# Changes to an antibody Fv directed at a RelE family toxin

The target was a type II toxin-antitoxin system RelE family toxin from Nocardiaceae.

Target sequence: MTPNRYSVTFTSSAKRDLKKIAKHDRKLATDLLDFAENLGGNPRPHGCTKLTDREGYRVRFGDFRILYLVLDKEVEVHVFRVGDRKEVY

Starting Fv, numbered sequentially along each chain: VH: QVQLVESGGNVVQPGRSLRLSCTASGFDFGWFKMHWVRQAPDKGLEWVAIITGQVGRTFYADSVKGRFTISRDNSKDTLYLQMNSLRAEDTAVYYCAKEGYYYSPEYSVDVWGQGTTVTVSS VL: DIQMTQSPSTLSASVGDRVTITCRASQSVLSYLAWYQQKPGKAPKLLIYKASSLQSGVPSRFSGSGSGTEFTLTISGLQPDDFATYYCQQLNSGYTFGQGTKVEIK

The predicted pose of the binder on its target:
């Protein structure tokens, strides 16, 4: 049974990704942050994909991807990358 | 199929309150920004209020701030608009609408309900 | 709040014409602009998102362009089905609509 809400945290790398986006598009950076925080309510939403060559998942937001780990024991989601699809693969 | 169905529109006197509901189906409701947009008779579209997904941040047009409250219940896939201190100029068709930023078409309202009519008259 | 001004307010055109509708923002909205079509008694229908991306199922005679403060919707080869009112909407700061452009078929 899934807990009510996972705690969503961002790694230093993900925070740098968001800061870089915010320099040129504050709206997009805010929306990506809000979208990533939605993972707290459902860490494996429809449209998430398991990563092939490492642990974790990705979800799509337009042309952008959010890459994250789900730590079910800790009830945590760790976002570790945010970027345009060609920059994160 | 994505559907949005509004309800709660009525004829009321000025100063009264009314609560609109919008039931969503066919998508993961809690992930999407939801909008209320209104259209007075023979007038253009006017945005009313927006609420974000799980966190539920809210934004209001100046014309309704302090009188209207947008809310959502993600466990029931339902959007609400509480309208207090209604005025004649609030007379409109009220649309529930879904923003598409999770899956294309992002940064647009991609699905609209059929609307529910609110009439405020003496 | 960002003001959105459409021009013209009303436009008469013949089948086959190229029609252009302009939307101006009071400050930059980047590319966060959408275009909608609305027919009498119906809910609006999305045509264009992110200024220039065509929504699925919309005929290719519709196109959008622009960024920042000035945007256009173009209908190439106007059809009888295109009689409607068209609205732009910015989604950058607030969610403001233009006042609408009614396209009338001659």
């Amino acid at each position: 049974m899934t807990p009510n809400r996972y705690s969503v945290t961002f790694t230093s790398s993900a925070k740098r990704d968001l800061k870089k986006i915010a320099k040129h598009d504050r709206k997009l950076a805010t929306d990506l942050l809000d979208f990533a925080e939605n993972l707290g309510g459902n860490p494996r939403p429809h449209g998430c994909t398991k990563l092939t060559d490492r642990e974790g998942y990705r979800v799509r937001f337009g042309d952008f991807r959010i890459l994250y780990l789900v730590l079910d024991k800790e009830v945590e989601v760790h976002v570790f990358r945010v970027g345009d699809r060609k920059e994160v693969y | 199929q994505v559907q949005l169905v509004e309800s709660g529109g009525n004829v009321v006197q000025p100063g009264r309150s009314l609560r609109l509901s919008c039931t969503a189906s066919g998508f993961d409701f809690g992930w999407f920004k939801m909008h209320w947009v209104r259209q007075a008779p023979d007038k253009g579209l006017e945005w009313v209020a927006i609420i974000t997904g799980q966190v539920g941040r809210t934004f209001y047009a100046d014309s309704v701030k302090g009188r209207f409250t947008i809310s959502r219940d993600n466990s029931k896939d339902t959007l609400y608009l509480q309208m207090n201190s209604l005025r004649a100029e609030d007379t409109a068709v009220y649309y529930c609408a879904k923003e598409g930023y999770y899956y294309s078409p992002e940064y647009s309202v991609d699905v609209w309900g059929q609307g529910t009519t609110v009439t405020v008259s003496s | 709040d960002i003001q959105m001004t459409q021009s013209p307010s009303t436009l008469s055109a013949s089948v086959g014409d190229r029609v252009t509708i302009t939307c101006r923002a009071s400050q930059s909205v980047l590319s966060y602009l959408a275009w909608y079509q609305q027919k009498p008694g119906k809910a609006p229908k999305l045509l264009i998102y992110k200024a220039s991306s065509l929504q699925s199922g919309v005929p290719s005679r519709f196109s959008g362009s622009g960024s920042g403060t000035e945007f256009t919707l173009t209908i190439s080869g106007l059809q009888p089905d295109d009689f409607a009112t068209y609205y732009c909407q910015q989604l950058n700061s607030g969610y403001t609509f233009g006042q609408g452009t009614k396209v009338e078929i001659k």

All structures and outcomes below were computed, and none was measured experimentally.

## 1. Heavy G53L and Y107R

Heavy Gly53 in CDR-H2 grazed target Asn38, while heavy Tyr107 in CDR-H3 packed against target Lys27, Asp31 and Phe61. The candidate was strongly disfavored by the calculation, and no reliable complex emerged. Leucine may have crowded the space that glycine left free, or arginine may have been repelled by target Lys27.

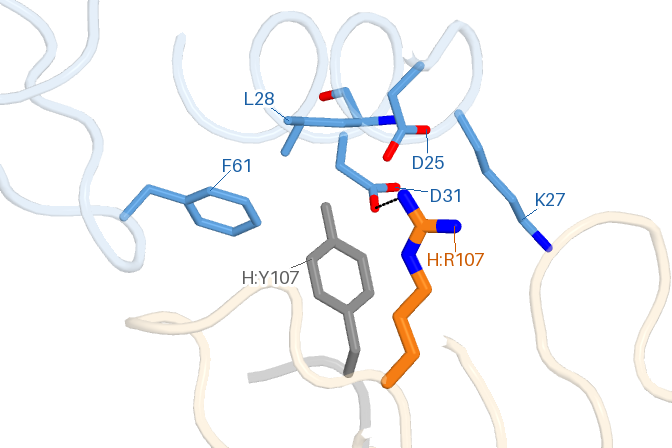
Heavy Y107R near target Lys27, Asp31 and Phe61, with the old side chain gray, the new one orange and target residues blue. Dashes in these pictures mark polar contacts in a single prediction; some don't hold up in repeat predictions, and the text doesn't count them.

## 2. Heavy K33R

Heavy Lys33 in CDR-H1 formed a salt bridge with target Asp31, close to the like charge of target Lys27. Predicted affinity increased with arginine, and this candidate became the running best. Heavy Arg33 kept the bridge and also reached target Asp34, although heavy Tyr107 lost contact with target Phe61. The broad guanidinium group probably suited aspartates lying a helical turn apart.

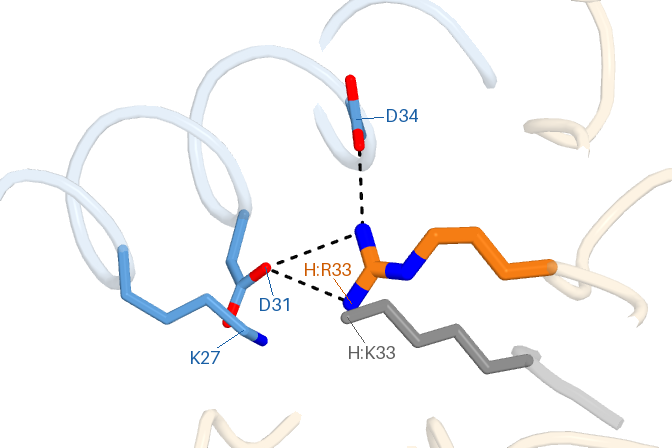
Heavy K33R with target Lys27, Asp31 and Asp34.

## 3. Heavy Y101W and P105L

In CDR-H3, heavy Tyr101 hydrogen-bonded to the backbone of target Asp31 and Phe35 and packed against target Phe35 and Phe61. Heavy Pro105 rested on target Leu28 and Phe61. Together the changes were predicted to destabilize the complex. Heavy Trp101 held no consistent contact, and heavy Leu105 only brushed target Phe61 and Gly62. A poorly fitting indole or the loss of proline's rigidity could have been responsible.

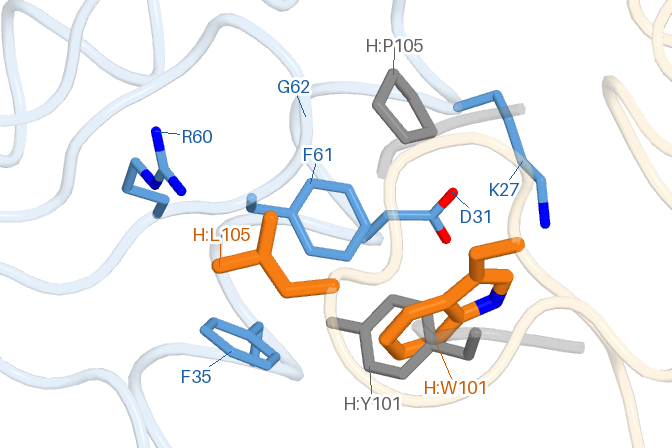
Heavy Y101W and P105L near target Asp31, Phe35 and Phe61, with the old binder laid onto the new pose.

## 4. Heavy G30Q and Y101R

Heavy Gly30 in CDR-H1 lightly touched target Asn38, and heavy Tyr101 lay against target Phe35 and Phe61. This pair was predicted to be severely damaging, leaving the binding geometry uncertain. A charged arginine was probably a poor substitute for a ring among phenylalanines, though replacing the glycine may also have contributed.

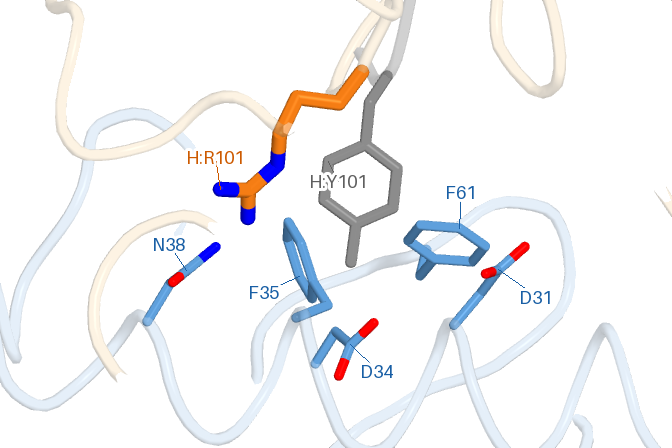
Heavy Y101R near target Asp31, Phe35 and Phe61.

## 5. Heavy R33E and R57N

Heavy Arg33 bridged target Asp31 and Asp34, while heavy Arg57 in CDR-H2 bridged target Asp34 and Glu37. Predicted affinity decreased sharply, and the Fv could not be placed with confidence. The changes removed positive charge facing the acidic side of a helix, and the new glutamate probably added repulsion.

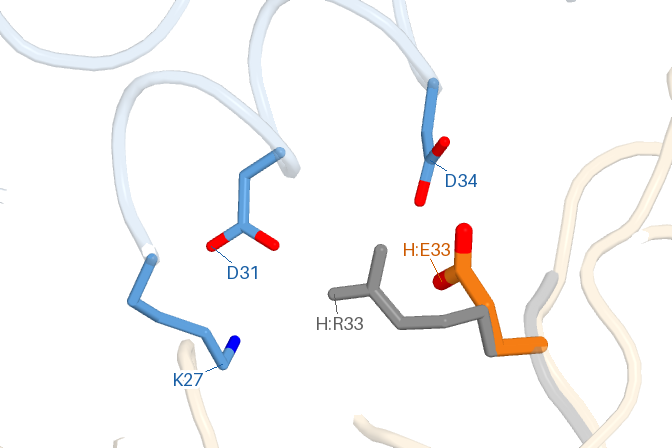
Heavy R33E with target Lys27, Asp31 and Asp34, with the variant laid onto the earlier design's pose.

## 6. Heavy V55R

Heavy Val55 in CDR-H2 packed against target Glu37. Arginine was predicted to be tolerated but offered no advantage, so it was not retained. It preserved the packing and added a salt bridge to the same glutamate. The cost of desolvating and ordering a long side chain may have offset that attraction.

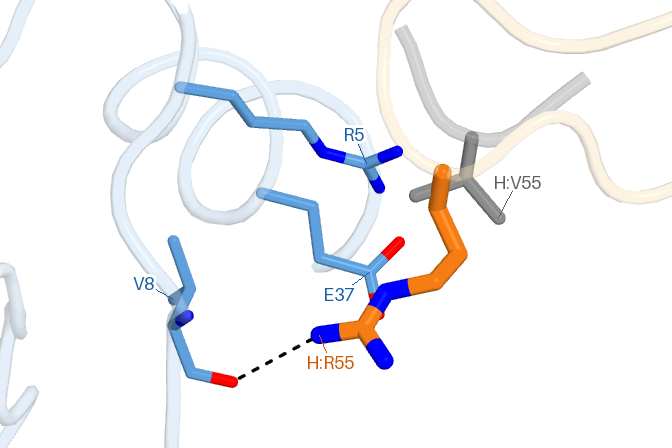
Heavy V55R with target Arg5, Val8 and Glu37.

## 7. Light Y32H

Light Tyr32 in CDR-L1 hydrogen-bonded to Asp25 in a target loop and packed against target Asp25 and Lys27. The change was predicted to be harmless, ranking about level with the running best, which stayed in place. Histidine reproduced these contacts, and light Tyr95 gained packing against target Lys27. A smaller polar ring apparently served the same purpose.

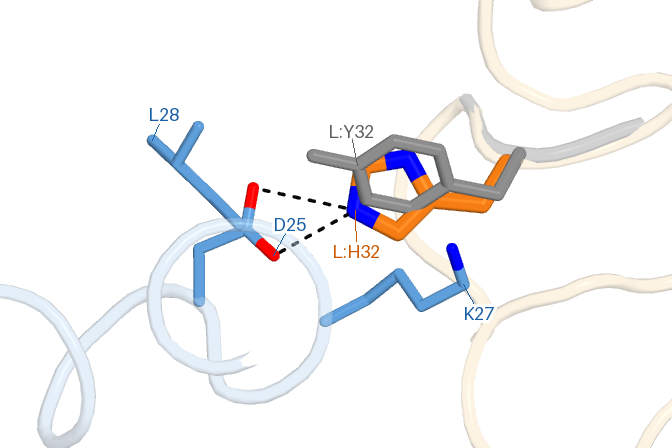
Light Y32H with target Asp25, Lys27 and Leu28.

## 8. Heavy R57L and Y103L

Heavy Arg57 paired with target Asp34 and Glu37. Heavy Tyr103 in CDR-H3 packed against target Phe35 and shared a backbone hydrogen bond with target Gly62. The calculation strongly disfavored the leucines and yielded no dependable binding arrangement. Loss of the salt bridges, the aromatic packing or both may have explained this.

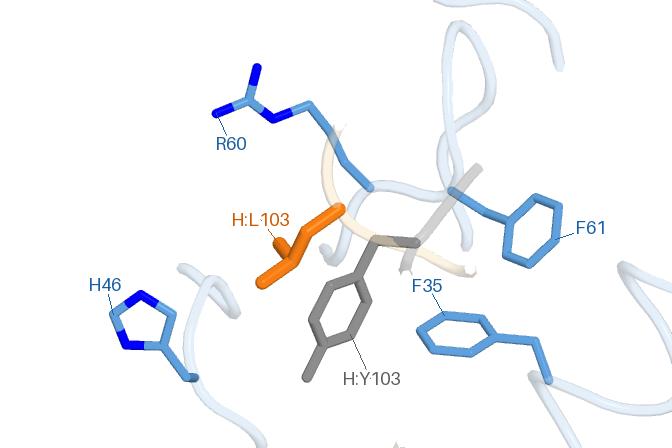
Heavy Y103L near target Phe35, His46 and Phe61.

## 9. Heavy V55T and Y101I

Heavy Val55 touched target Glu37, and heavy Tyr101 combined hydrogen bonding with packing on target Phe35 and Phe61. The changes were predicted to be very harmful. Heavy Thr55 kept its contact, but heavy Ile101 had no lasting partner, and light Tyr32 stopped packing against target Lys27. Isoleucine, lacking tyrosine's reach and hydroxyl, was the likelier cause, although it was not tested alone.

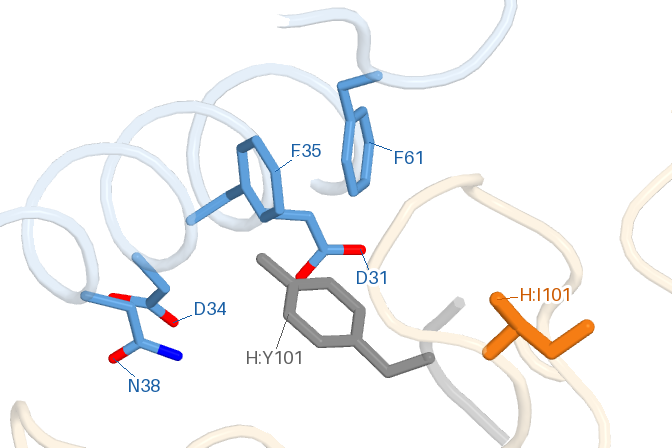
Heavy Y101I near target Asp31, Phe35 and Phe61.

## 10. Heavy W31D

Heavy Trp31 in CDR-H1 packed against target Phe35, Asn38 and Pro45, with a backbone hydrogen bond to target Asn38. Aspartate was predicted to destabilize the complex greatly, and no credible docking remained. A short, charged side chain presumably could not cover the largely nonpolar patch beneath the indole.

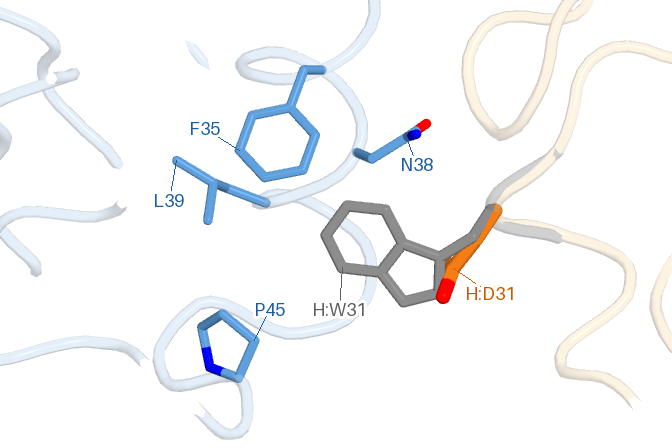
Heavy W31D with target Phe35, Asn38, Leu39 and Pro45, with the variant laid onto the earlier design's pose.

## 11. Heavy R33Q

Heavy Arg33 formed salt bridges with target Asp31 and Asp34 while lying near target Lys27. With glutamine, predicted affinity decreased steeply and the modelled pose became unreliable. Attraction to the aspartates apparently mattered much more than relief from the nearby like charge.

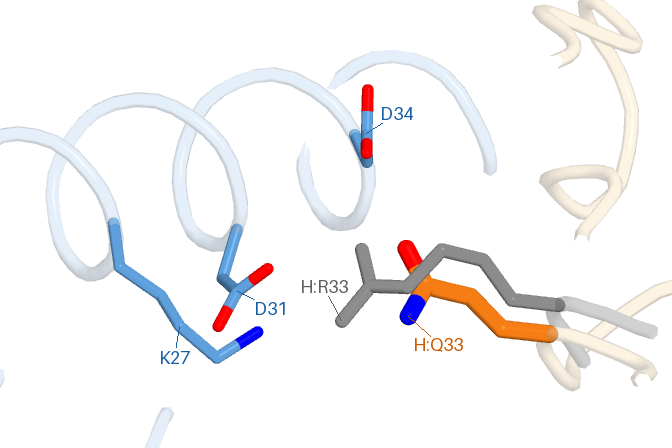
Heavy R33Q with target Lys27, Asp31 and Asp34.

## 12. Heavy Q54A

Heavy Gln54 in CDR-H2 packed against target Asn38 and made a backbone hydrogen bond with it. Alanine was disfavored by the calculation. Both interactions persisted, so the contacts did not explain the decline, though a methyl group may simply have covered less surface.

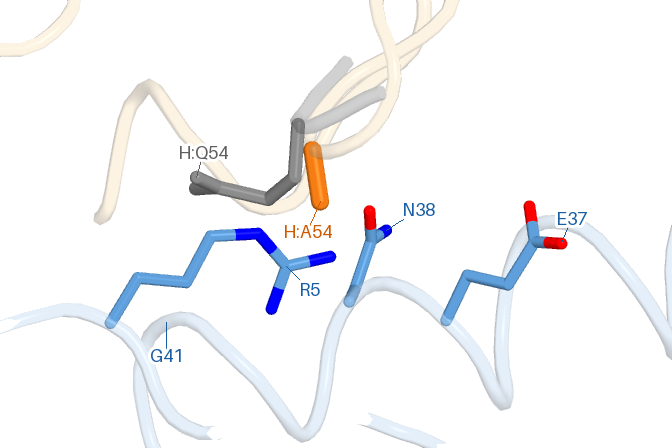
Heavy Q54A with target Glu37, Asn38 and Gly41.

## 13. Heavy V109R and light Y32H

Heavy Val109 in CDR-H3 had no regular contact with the target, whereas light Tyr32 engaged target Asp25 and Lys27. The combination was predicted to be highly advantageous and became the running best, with heavy K33R retained.

Light His32 preserved the tyrosine's contacts, and heavy Arg109 also stayed clear of the target. Elsewhere, heavy Tyr101 gained a hydrogen bond to target Asn38, while heavy Tyr103 gained one to target Asp25 and packed against target Leu28. Since light Y32H alone had been neutral, the gain probably required heavy V109R, by itself or with the histidine. The arginine may have acted indirectly by reshaping CDR-H3.

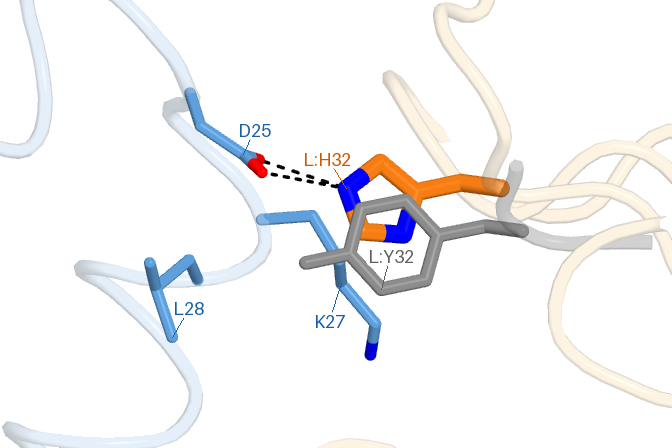
Light Y32H with target Asp25, Lys27 and Leu28.

## 14. Heavy R57K

Heavy Arg57 still bridged target Asp34 and Glu37. Lysine left predicted affinity essentially unchanged, and the running best kept arginine. The salt bridges survived, suggesting that either long, positive side chain suited this site.

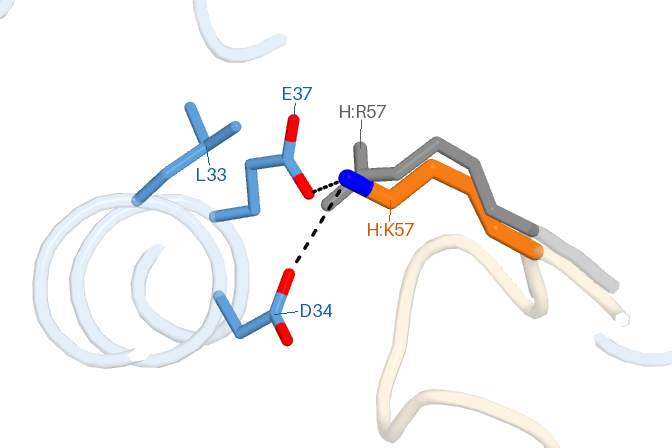
Heavy R57K with target Leu33, Asp34 and Glu37.

## 15. Heavy R33H

Heavy Arg33 again held target Asp31 and Asp34 through salt bridges. Histidine was predicted to be highly damaging. It merely packed against target Asp34, probably because it was too short and too weakly charged to pair with the aspartates.

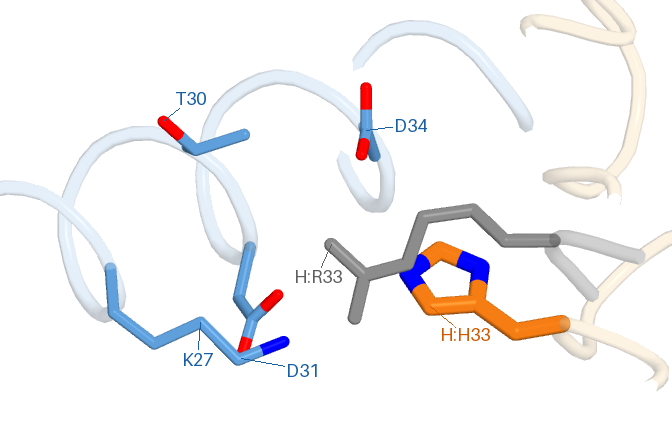
Heavy R33H with target Lys27, Asp31 and Asp34.

## 16. Heavy R57P

Heavy Arg57 offered a positive charge to target Asp34 and Glu37. Proline was predicted to be harmful. It made no sustained contact, and heavy Gln54 lost its hold on target Asn38 and Gly41. Besides removing the charge, proline may have distorted CDR-H2.

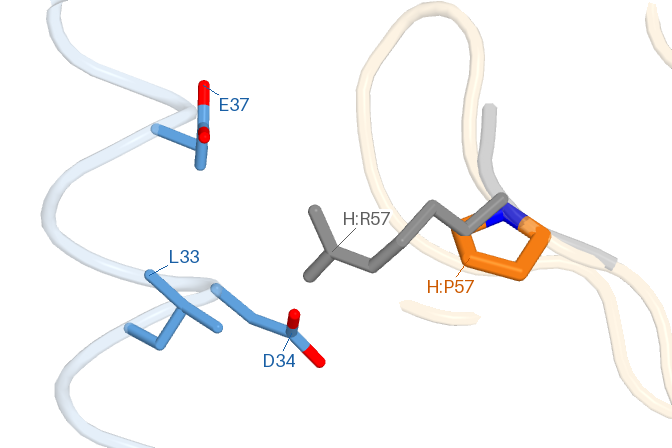
Heavy R57P with target Leu33, Asp34 and Glu37.

## The final design and the target's preferences

Candidate 13 was the best overall, carrying heavy K33R, heavy V109R and light Y32H. The calculation favored it strongly over the starting Fv and modelled its interface with confidence.

Final sequence: VH: QVQLVESGGNVVQPGRSLRLSCTASGFDFGWFRMHWVRQAPDKGLEWVAIITGQVGRTFYADSVKGRFTISRDNSKDTLYLQMNSLRAEDTAVYYCAKEGYYYSPEYSRDVWGQGTTVTVSS VL: DIQMTQSPSTLSASVGDRVTITCRASQSVLSHLAWYQQKPGKAPKLLIYKASSLQSGVPSRFSGSGSGTEFTLTISGLQPDDFATYYCQQLNSGYTFGQGTKVEIK

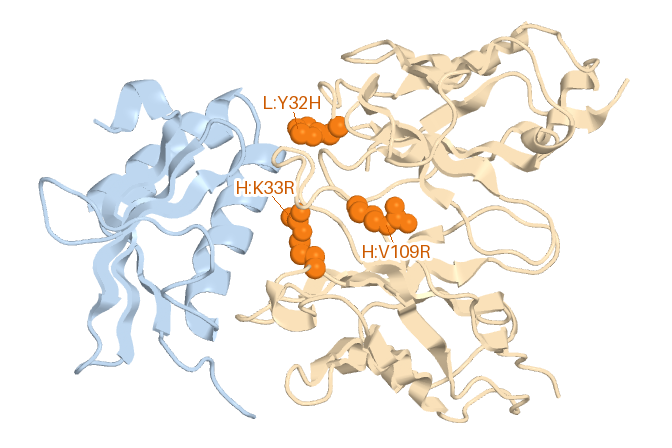
The final complex, with the target pale blue, the binder pale orange and side chains differing from the start shown as orange spheres.

The predictions favored positive charge opposite the helical stripe of target Asp31, Asp34 and Glu37. Arginine was best among the residues tried at heavy position 33, while arginine or lysine served at heavy position 57. Further charge at heavy position 55 added nothing.

Aromatic residues covered the neighboring nonpolar surface. Heavy Trp31 lay on target Phe35, Leu39 and Pro45, and heavy Tyr101, Tyr103 and Tyr107 shared target Leu28, Phe35 and Phe61. Every candidate replacing one of these was disfavored, though only the tryptophan was changed alone. Glutamine was preferred to alanine at heavy position 54, beside target Asn38. Target Asp25 accepted either tyrosine or histidine at light position 32, and with that histidine the predictions favored arginine at heavy position 109, despite its lack of direct contact.

The calculations argued against neutral or acidic residues at heavy position 33, aspartate at heavy position 31 and proline at heavy position 57. Replacing heavy Gly30, Gly53 or Pro105 also appeared risky, although each was changed only alongside an interface tyrosine.